A phenylalanine projecting from a helix marked the binding site on the target, an MmcQ/YjbR family DNA-binding protein from Eubacteriales. The binder was a 125-residue nanobody. All structures here were computed rather than measured, so every effect on binding is a prediction.

Target sequence: MTGRELTGLCLTWPDAYEDYPFGDEWAVLRHRGTHKIFAMVFEREGKLLMNLKCEPMQAEFWRKVHPQVTPGYHMNKTHWNTIDVNGGLEEETLRGMIDHSWELTAPRERRKSR

Starting nanobody: QVQLQESGGGLVQAGGSLRLSCTTSGFTLRNAYLSWFRQAPGEEREFVGAIRWSNGSTDYADSVKGRFTISRDNAKNTFYLQMNSLKTEDTAVYYCAALGYPRRSSTGRPWYLYWGQGTQVTVSS

Predicted complex (target, then binder):
Amino acid sequence: MTGRELTGLCLTWPDAYEDYPFGDEWAVLRHRGTHKIFAMVFEREGKLLMNLKCEPMQAEFWRKVHPQVTPGYHMNKTHWNTIDVNGGLEEETLRGMIDHSWELTAPRERRKSR
Amino acid sequence: QVQLQESGGGLVQAGGSLRLSCTTSGFTLRNAYLSWFRQAPGEEREFVGAIRWSNGSTDYADSVKGRFTISRDNAKNTFYLQMNSLKTEDTAVYYCAALGYPRRSSTGRPWYLYWGQGTQVTVSS
Repeated sequence: MTGRELTGLCLTWPDAYEDYPFGDEWAVLRHRGTHKIFAMVFEREGKLLMNLKCEPMQAEFWRKVHPQVTPGYHMNKTHWNTIDVNGGLEEETLRGMIDHSWELTAPRERRKSR
Repeated sequence: QVQLQESGGGLVQAGGSLRLSCTTSGFTLRNAYLSWFRQAPGEEREFVGAIRWSNGSTDYADSVKGRFTISRDNAKNTFYLQMNSLKTEDTAVYYCAALGYPRRSSTGRPWYLYWGQGTQVTVSS
């Protein structure tokens, strides 16, 4: 999966848009109404990486069972994970992690609809 | 409803063995990650080990590696923690936990973390 394909995937979530506040290297995925970040897509050391928000205990669970999941790079490490997207994680697992981050950052009224 | 129920806790002498069970219901096991955690009084909850339901692969905390074994019974929606060579330091409330999604969700989104009620394991010298 390429960074453009991953960004395109994130844009399939409701009201999602991409932003480049730090130049082309970091794609930031936001909710349109509130502008809150639900994902960041970037490359580092030849790896495609994504930062996603996660409930703290679930975040620790993922880190223990998947080596592709590490504490958030340049993010609050309690609430954010970094995912090695091409590191062997199943697509269904990745989509579920994106959805979890999107729901945690969504406005309260939108959280109930998912 | 999603439910996780531990059983098999109790009092055991150091050097002994104990087998815990966790029975699951109400969620999809196909891609579930099932694990054991433990918590001693005044301490944070500690990872013990996990099993990926689909292929049976396991991973363990260093403190229990070689002494504890996780297994599954696909027919009973049950997974186990076999604890051998028990030490007083293993005294804790043991929780089973699952990352998965409700059975009624055909898409499996989003991932949810579910916890059992806990079962006490006490290792006496």

That phenylalanine, Phe61, was surrounded by the binder's Tyr33 and Ser35 in CDR1, Phe37 in the framework, and Leu99 and Leu113 in CDR3. Binder Pro110 and Trp111 reached a second helical stretch, running from target Glu92 to Glu103. Each design was made from the best sequence so far, called the parent sequence.

The first design carried N31R/Y33H. Predicted affinity for the target worsened. In the parent, Asn31 hydrogen-bonded to target Glu92, while Tyr33 lay against target Phe61, Trp62 and His66 and hydrogen-bonded to that histidine. The variant could not be placed reliably on the target. A smaller, more polar ring at position 33 may have covered the aromatic patch less well, although the mutations were not separated here.

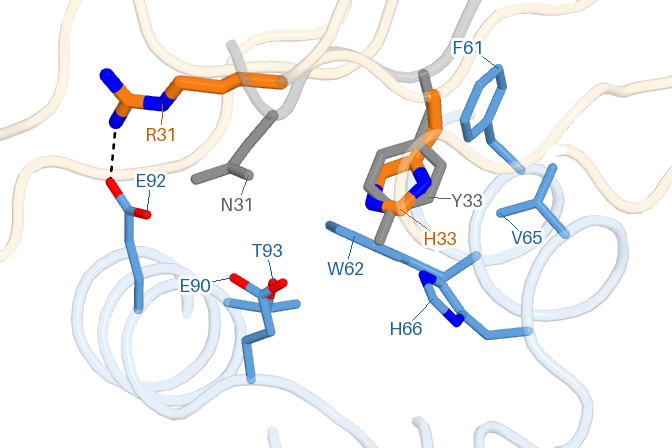
Y33H and N31R near target Phe61, Trp62, His66 and Glu92, with old side chains in gray, new ones in orange and target residues in blue. The close-ups each come from a single predicted structure, whose polar contacts are dashed; the discussion ignores those that don't recur across predictions.

Modelled binding strength for the S35H/W111M variant was lower than for the parent sequence. Ser35 had touched target Phe61, and Trp111 had rested against target Trp62, Thr93 and Gly96, with a backbone hydrogen bond to Gln58. No dependable complex emerged. Histidine may have crowded Phe61, or methionine may have been a poor substitute for the broad indole ring.

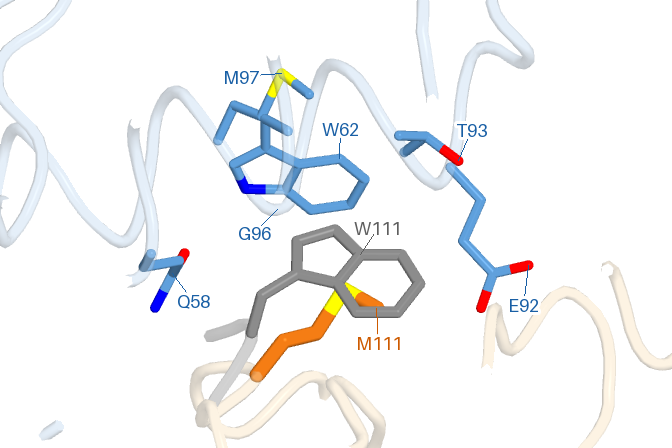
W111M, with the variant laid onto the earlier design's pose, beside target Gln58, Trp62, Thr93 and Gly96.

S35D was evaluated next. This binder was predicted to bind more weakly than the parent sequence. Its position on the target was uncertain, but the mutation put a carboxylate where a small, neutral serine had met target Phe61. Burying a charge against an aromatic ring costs hydration and offers little in return, which could explain the loss.

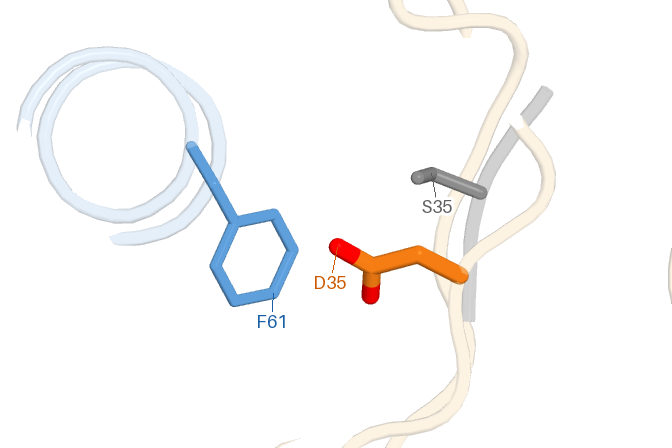
S35D beside target Phe61.

For computed binding to the target, L99F was harmful. Leu99 of CDR3 had fitted against target Gln58, Phe61 and Trp62, and the variant found no well-defined pose. Since phenylalanine is also hydrophobic, the likely difficulty was shape: a larger, rigid ring may not have fitted the space that leucine occupied.

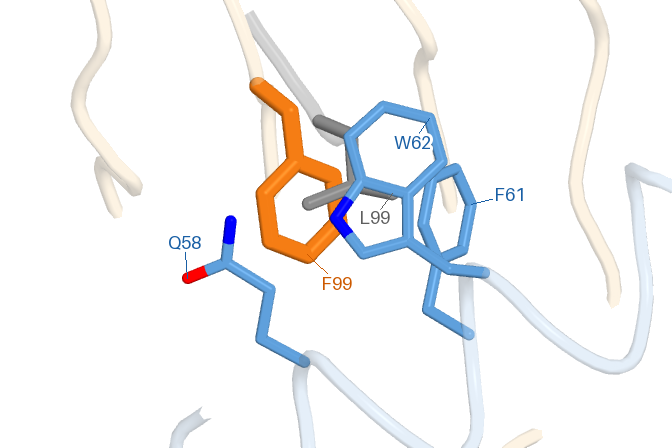
L99F with target Gln58, Phe61 and Trp62.

The L113Y variant showed poorer predicted binding. Leu113, near the end of CDR3, had covered target Met57, Gln58 and Phe61. The new contacts could not be assigned with confidence. Tyrosine adds both length and a polar hydroxyl, and either could have been awkward on this largely nonpolar face of the helix.

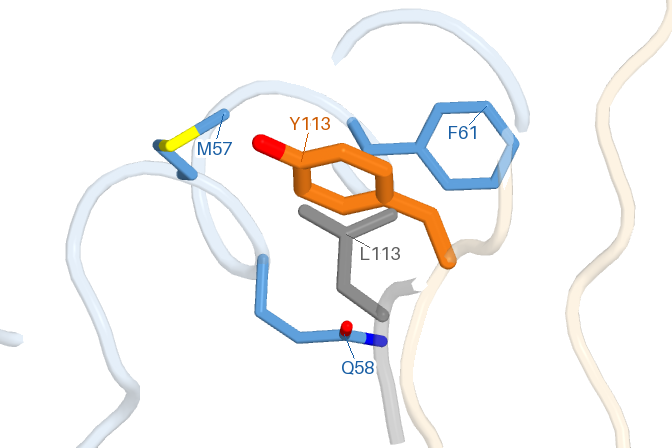
L113Y with target Met57, Gln58 and Phe61.

When placed in the parent sequence, R52K/P110S was favorable to predicted binding. Arg52 of CDR2 had formed a salt bridge with target Glu90, whereas Lys52 held no lasting contact in this model. Pro110 had leaned on target Asp99, His100 and Glu103; Ser110 instead hydrogen-bonded to Glu103, and neighboring Trp111 gained contact with target Met97. The added hydroxyl and freer backbone may have helped CDR3 settle, but neither mutation was tested alone. Both were carried forward.

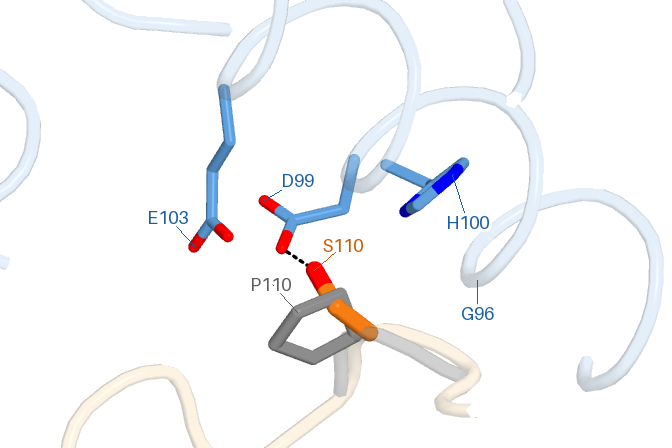
P110S beside target Gly96, Asp99, His100 and Glu103.

The next design carried N31R/Y112Q. Predicted affinity was roughly maintained. Arg31 replaced the asparagine's hydrogen bond to target Glu92 with packing and a salt bridge. In CDR3, Tyr112 had hydrogen-bonded to target Glu103, while Gln112 only grazed target Gln58 and Arg114. A gain may have offset a loss, or both effects may have been small. Neither mutation was kept.

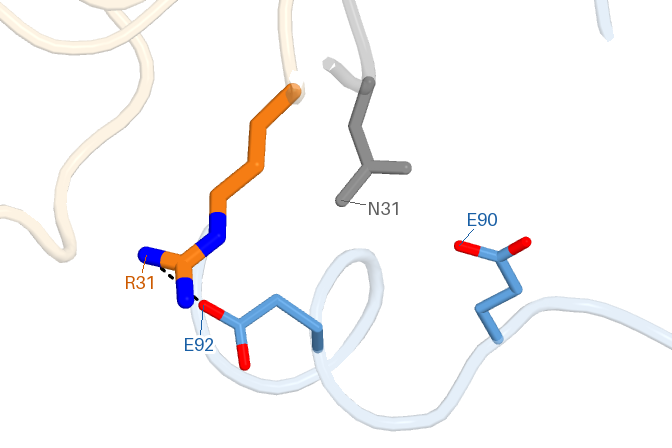
N31R near target Glu90 and Glu92.

Computed binding strength for the L99M/S106Y variant seemed level with the parent sequence. Met99 met target Gln58, Phe61 and Trp62 just as leucine had, suggesting that a flexible nonpolar chain could adapt to this space. Tyr106 gave a previously unengaged CDR3 position packing and a hydrogen bond with target Glu92, while binder Leu113 lost touch with Gln58. The parent was retained.

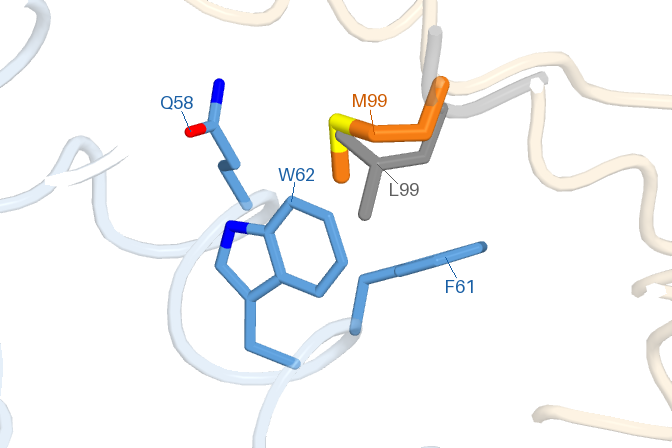
L99M with target Gln58, Phe61 and Trp62.

Y101H/W111S was then evaluated. This binder was expected to bind far more weakly than the parent sequence. Tyr101 of CDR3 had hydrogen-bonded to the backbone of target Glu92. Trp111 had spanned target Trp62, Thr93, Gly96 and Met97 and hydrogen-bonded to the Thr93 backbone. The variant gave no trustworthy pose. Serine could hardly replace that much packing surface, though His101 may have shared responsibility.

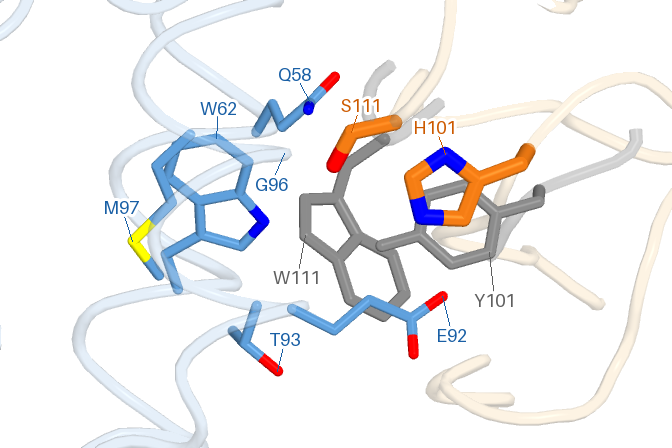
W111S and Y101H among target Trp62, Glu92, Thr93, Gly96 and Met97.

For predicted binding, S110R was harmful. It removed the serine that hydrogen-bonded to target Glu103 and left the binder's placement unresolved. Arginine might seem a natural partner for target Asp99 and Glu103, but its bulk probably outweighed any charge attraction where the loop ran close to the helix.

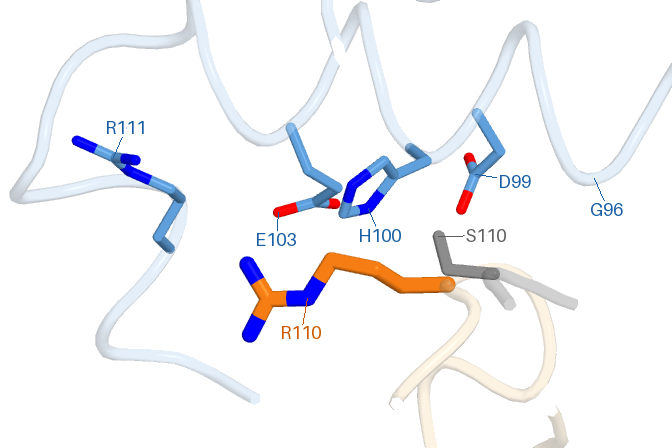
S110R near target Asp99, His100, Glu103 and Arg111.

The G100A/Y101L variant showed far better modelled binding. Neither glycine nor alanine at binder position 100 made a persistent target contact. Leu101 lay against target Glu92, replacing the tyrosine's hydrogen bond to its backbone. Elsewhere, binder Phe47 reached target Val65 and binder Thr107 reached target Pro14. Alanine may have restrained CDR3, and leucine may have fitted the helix more closely, but their shares were unknown. This design became the parent sequence.

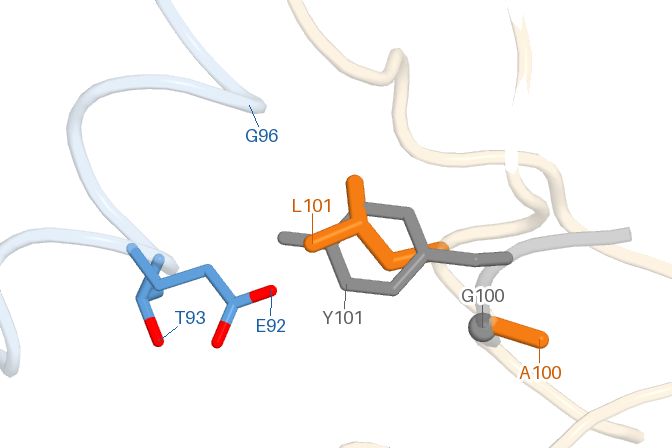
Y101L and G100A near target Glu92, Thr93 and Gly96.

Placed in this parent, Y33F appeared unfavorable to predicted binding. Phe33 preserved the packing against target Phe61, Trp62, Val65 and His66 but could not hydrogen-bond to His66. Binder Phe47 also lost Val65, while binder Tyr112 gained a hydrogen bond to target Arg114. Because only a hydroxyl was removed, the result suggested that its bond helped anchor the ring at the edge of the aromatic patch.

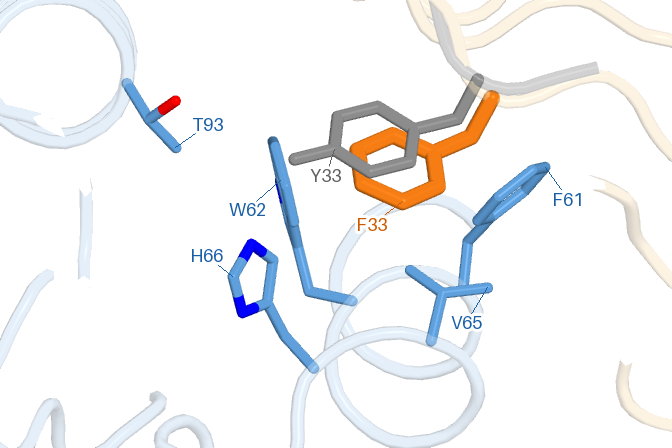
Y33F with target Phe61, Trp62, Val65 and His66.

Another design carried L99K/S110Y. Predicted affinity worsened greatly, and no reliable arrangement of the complex was found. Lysine introduced a charge where Leu99 had nestled against target Gln58, Phe61 and Trp62. Tyrosine introduced a large ring where Ser110 had touched target Asp99 and hydrogen-bonded to Glu103. Charge burial, crowding or both were plausible causes.

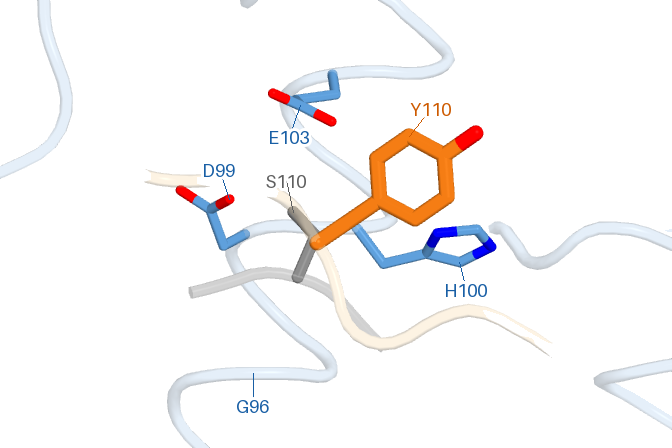
S110Y, with the variant laid onto the earlier design's pose, beside target Asp99, His100 and Glu103.

Modelled binding strength for the S35Y/Y112L variant was lower than for the parent sequence. Tyr35 kept the serine's contact with target Phe61 and added a hydrogen bond to its backbone. However, binder Tyr33 lost its packing on Phe61 and Val65 and bonded to target Thr93 instead of His66, as though displaced by the new ring. Leu112 merely brushed target Gln58, giving up the tyrosine's contacts with Glu103 and Arg114. New contacts from binder Ala97 and Ser110 evidently did not compensate.

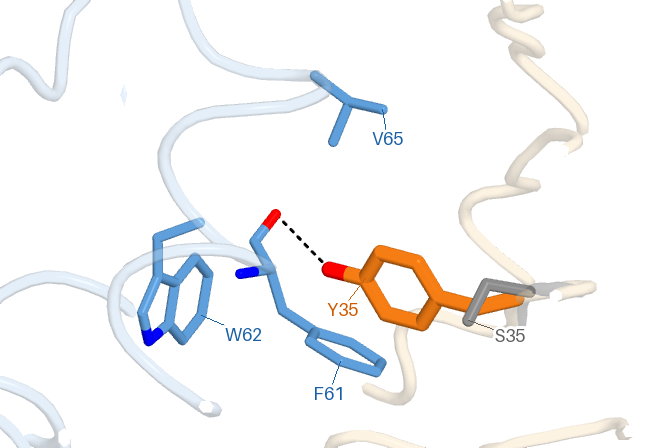
S35Y beside target Phe61, Trp62 and Val65.

W111F/Y112F was evaluated next. This binder was predicted to bind more weakly than the parent sequence. Phe111 still met target Trp62, Thr93 and Gly96, but lost Met97 and the hydrogen bonds to His100 and the Thr93 backbone. Phe112 lost target Glu103 and Arg114 and scarcely reached Gln58. Each mutation removed a hydrogen-bond donor, so aromatic character alone seemed insufficient for this pair of positions.

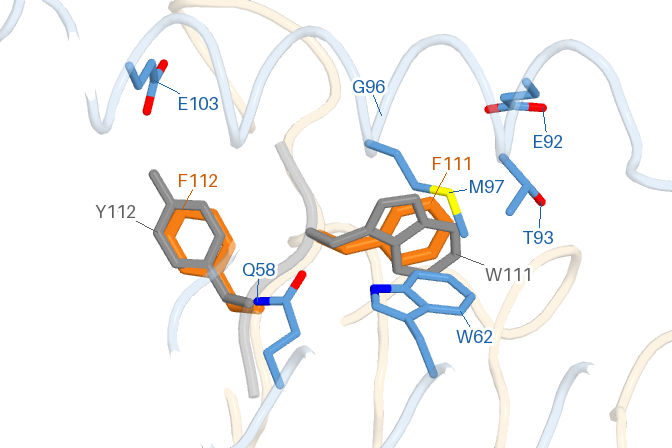
W111F and Y112F among target Gln58, Trp62, Thr93, Met97 and Glu103.

For computed binding, P102R was highly beneficial. Neither proline nor arginine at this CDR3 position steadily touched the target, so direct contacts did not explain the gain. Elsewhere, binder Ala50, Asp59 and Arg104 gained packing on target Phe61, Val65 and Asp99, respectively, while a salt bridge that Lys52 made with target Glu90 in the parent disappeared. Removing proline may have reshaped the loop, or the added positive charge may have suited the acidic helix. The mutation was carried forward.

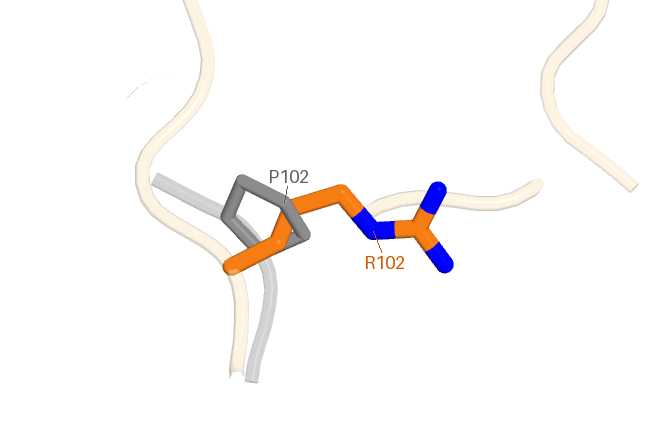
P102R, with no target residue close enough to be drawn.

The S105E/S110K variant showed far poorer predicted binding. Binder position 105 had no stable target contact before or after. Ser110 had touched target Asp99 and bonded to the His100 backbone; Lys110 lay against His100, formed a salt bridge with Glu103 and hydrogen-bonded to target Ser113. Binder Arg45 and Ala97 also gained contacts, but Asn31, Phe37 and Ala50 lost target Glu92, Met57 and Phe61, respectively. The long lysine may have shifted the binder, or the acidic helix may have repelled Glu105. Neither mutation was kept.

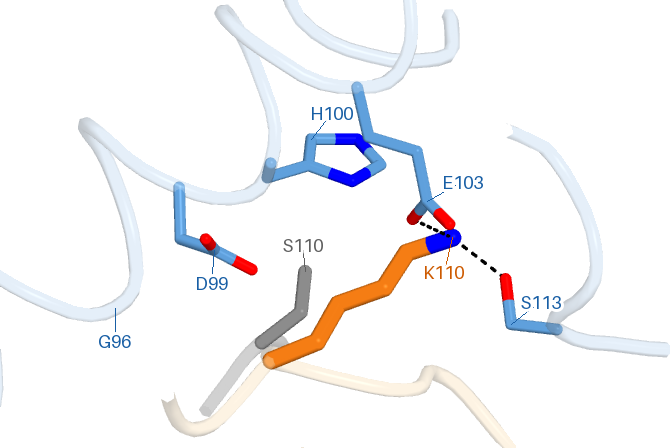
S110K near target Asp99, His100, Glu103 and Ser113.

The best design overall was R52K/G100A/Y101L/P102R/P110S. It had a confidently modelled interface and was predicted to bind far better than the starting nanobody.

Final sequence: QVQLQESGGGLVQAGGSLRLSCTTSGFTLRNAYLSWFRQAPGEEREFVGAIKWSNGSTDYADSVKGRFTISRDNAKNTFYLQMNSLKTEDTAVYYCAALALRRRSSTGRSWYLYWGQGTQVTVSS

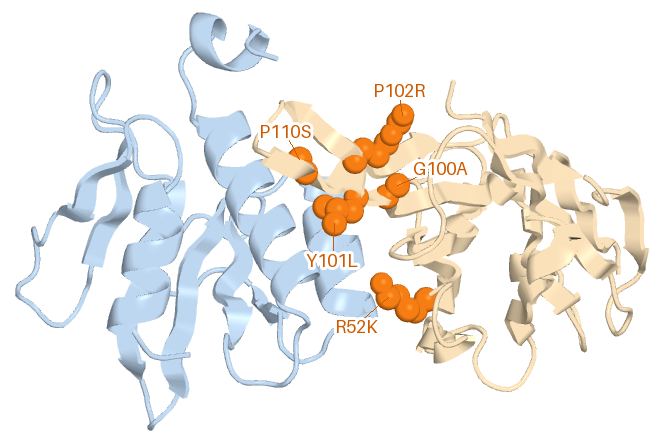
The whole final complex, with the target in pale blue, the binder in pale orange and side chains that differ from the start as orange spheres.

Taken together, the predictions favored a closely fitted, uncharged surface around target Phe61. On the binder, this meant Tyr33 with its hydroxyl for target His66, a small neutral residue at 35, leucine or possibly methionine at 99, and leucine at 113, supported by framework Phe37, Phe47 and Trp115. Trp111 linked the target's two helical stretches, and every design that replaced it fared worse, although always alongside another mutation.

Along the acidic helix, the predictions favored a small serine at 110, introduced together with Lys52, as well as the Ala100 and Leu101 pair and Arg102. In the final model, binder Arg30 and Arg109 paired with target Glu92, and binder Arg104 with target Asp99, so positive charge appeared useful where there was room for it. The predictions argued against charge at 35 or 99, larger rings at 35, 99 or 113, and bulky side chains at 110, even those able to form a salt bridge.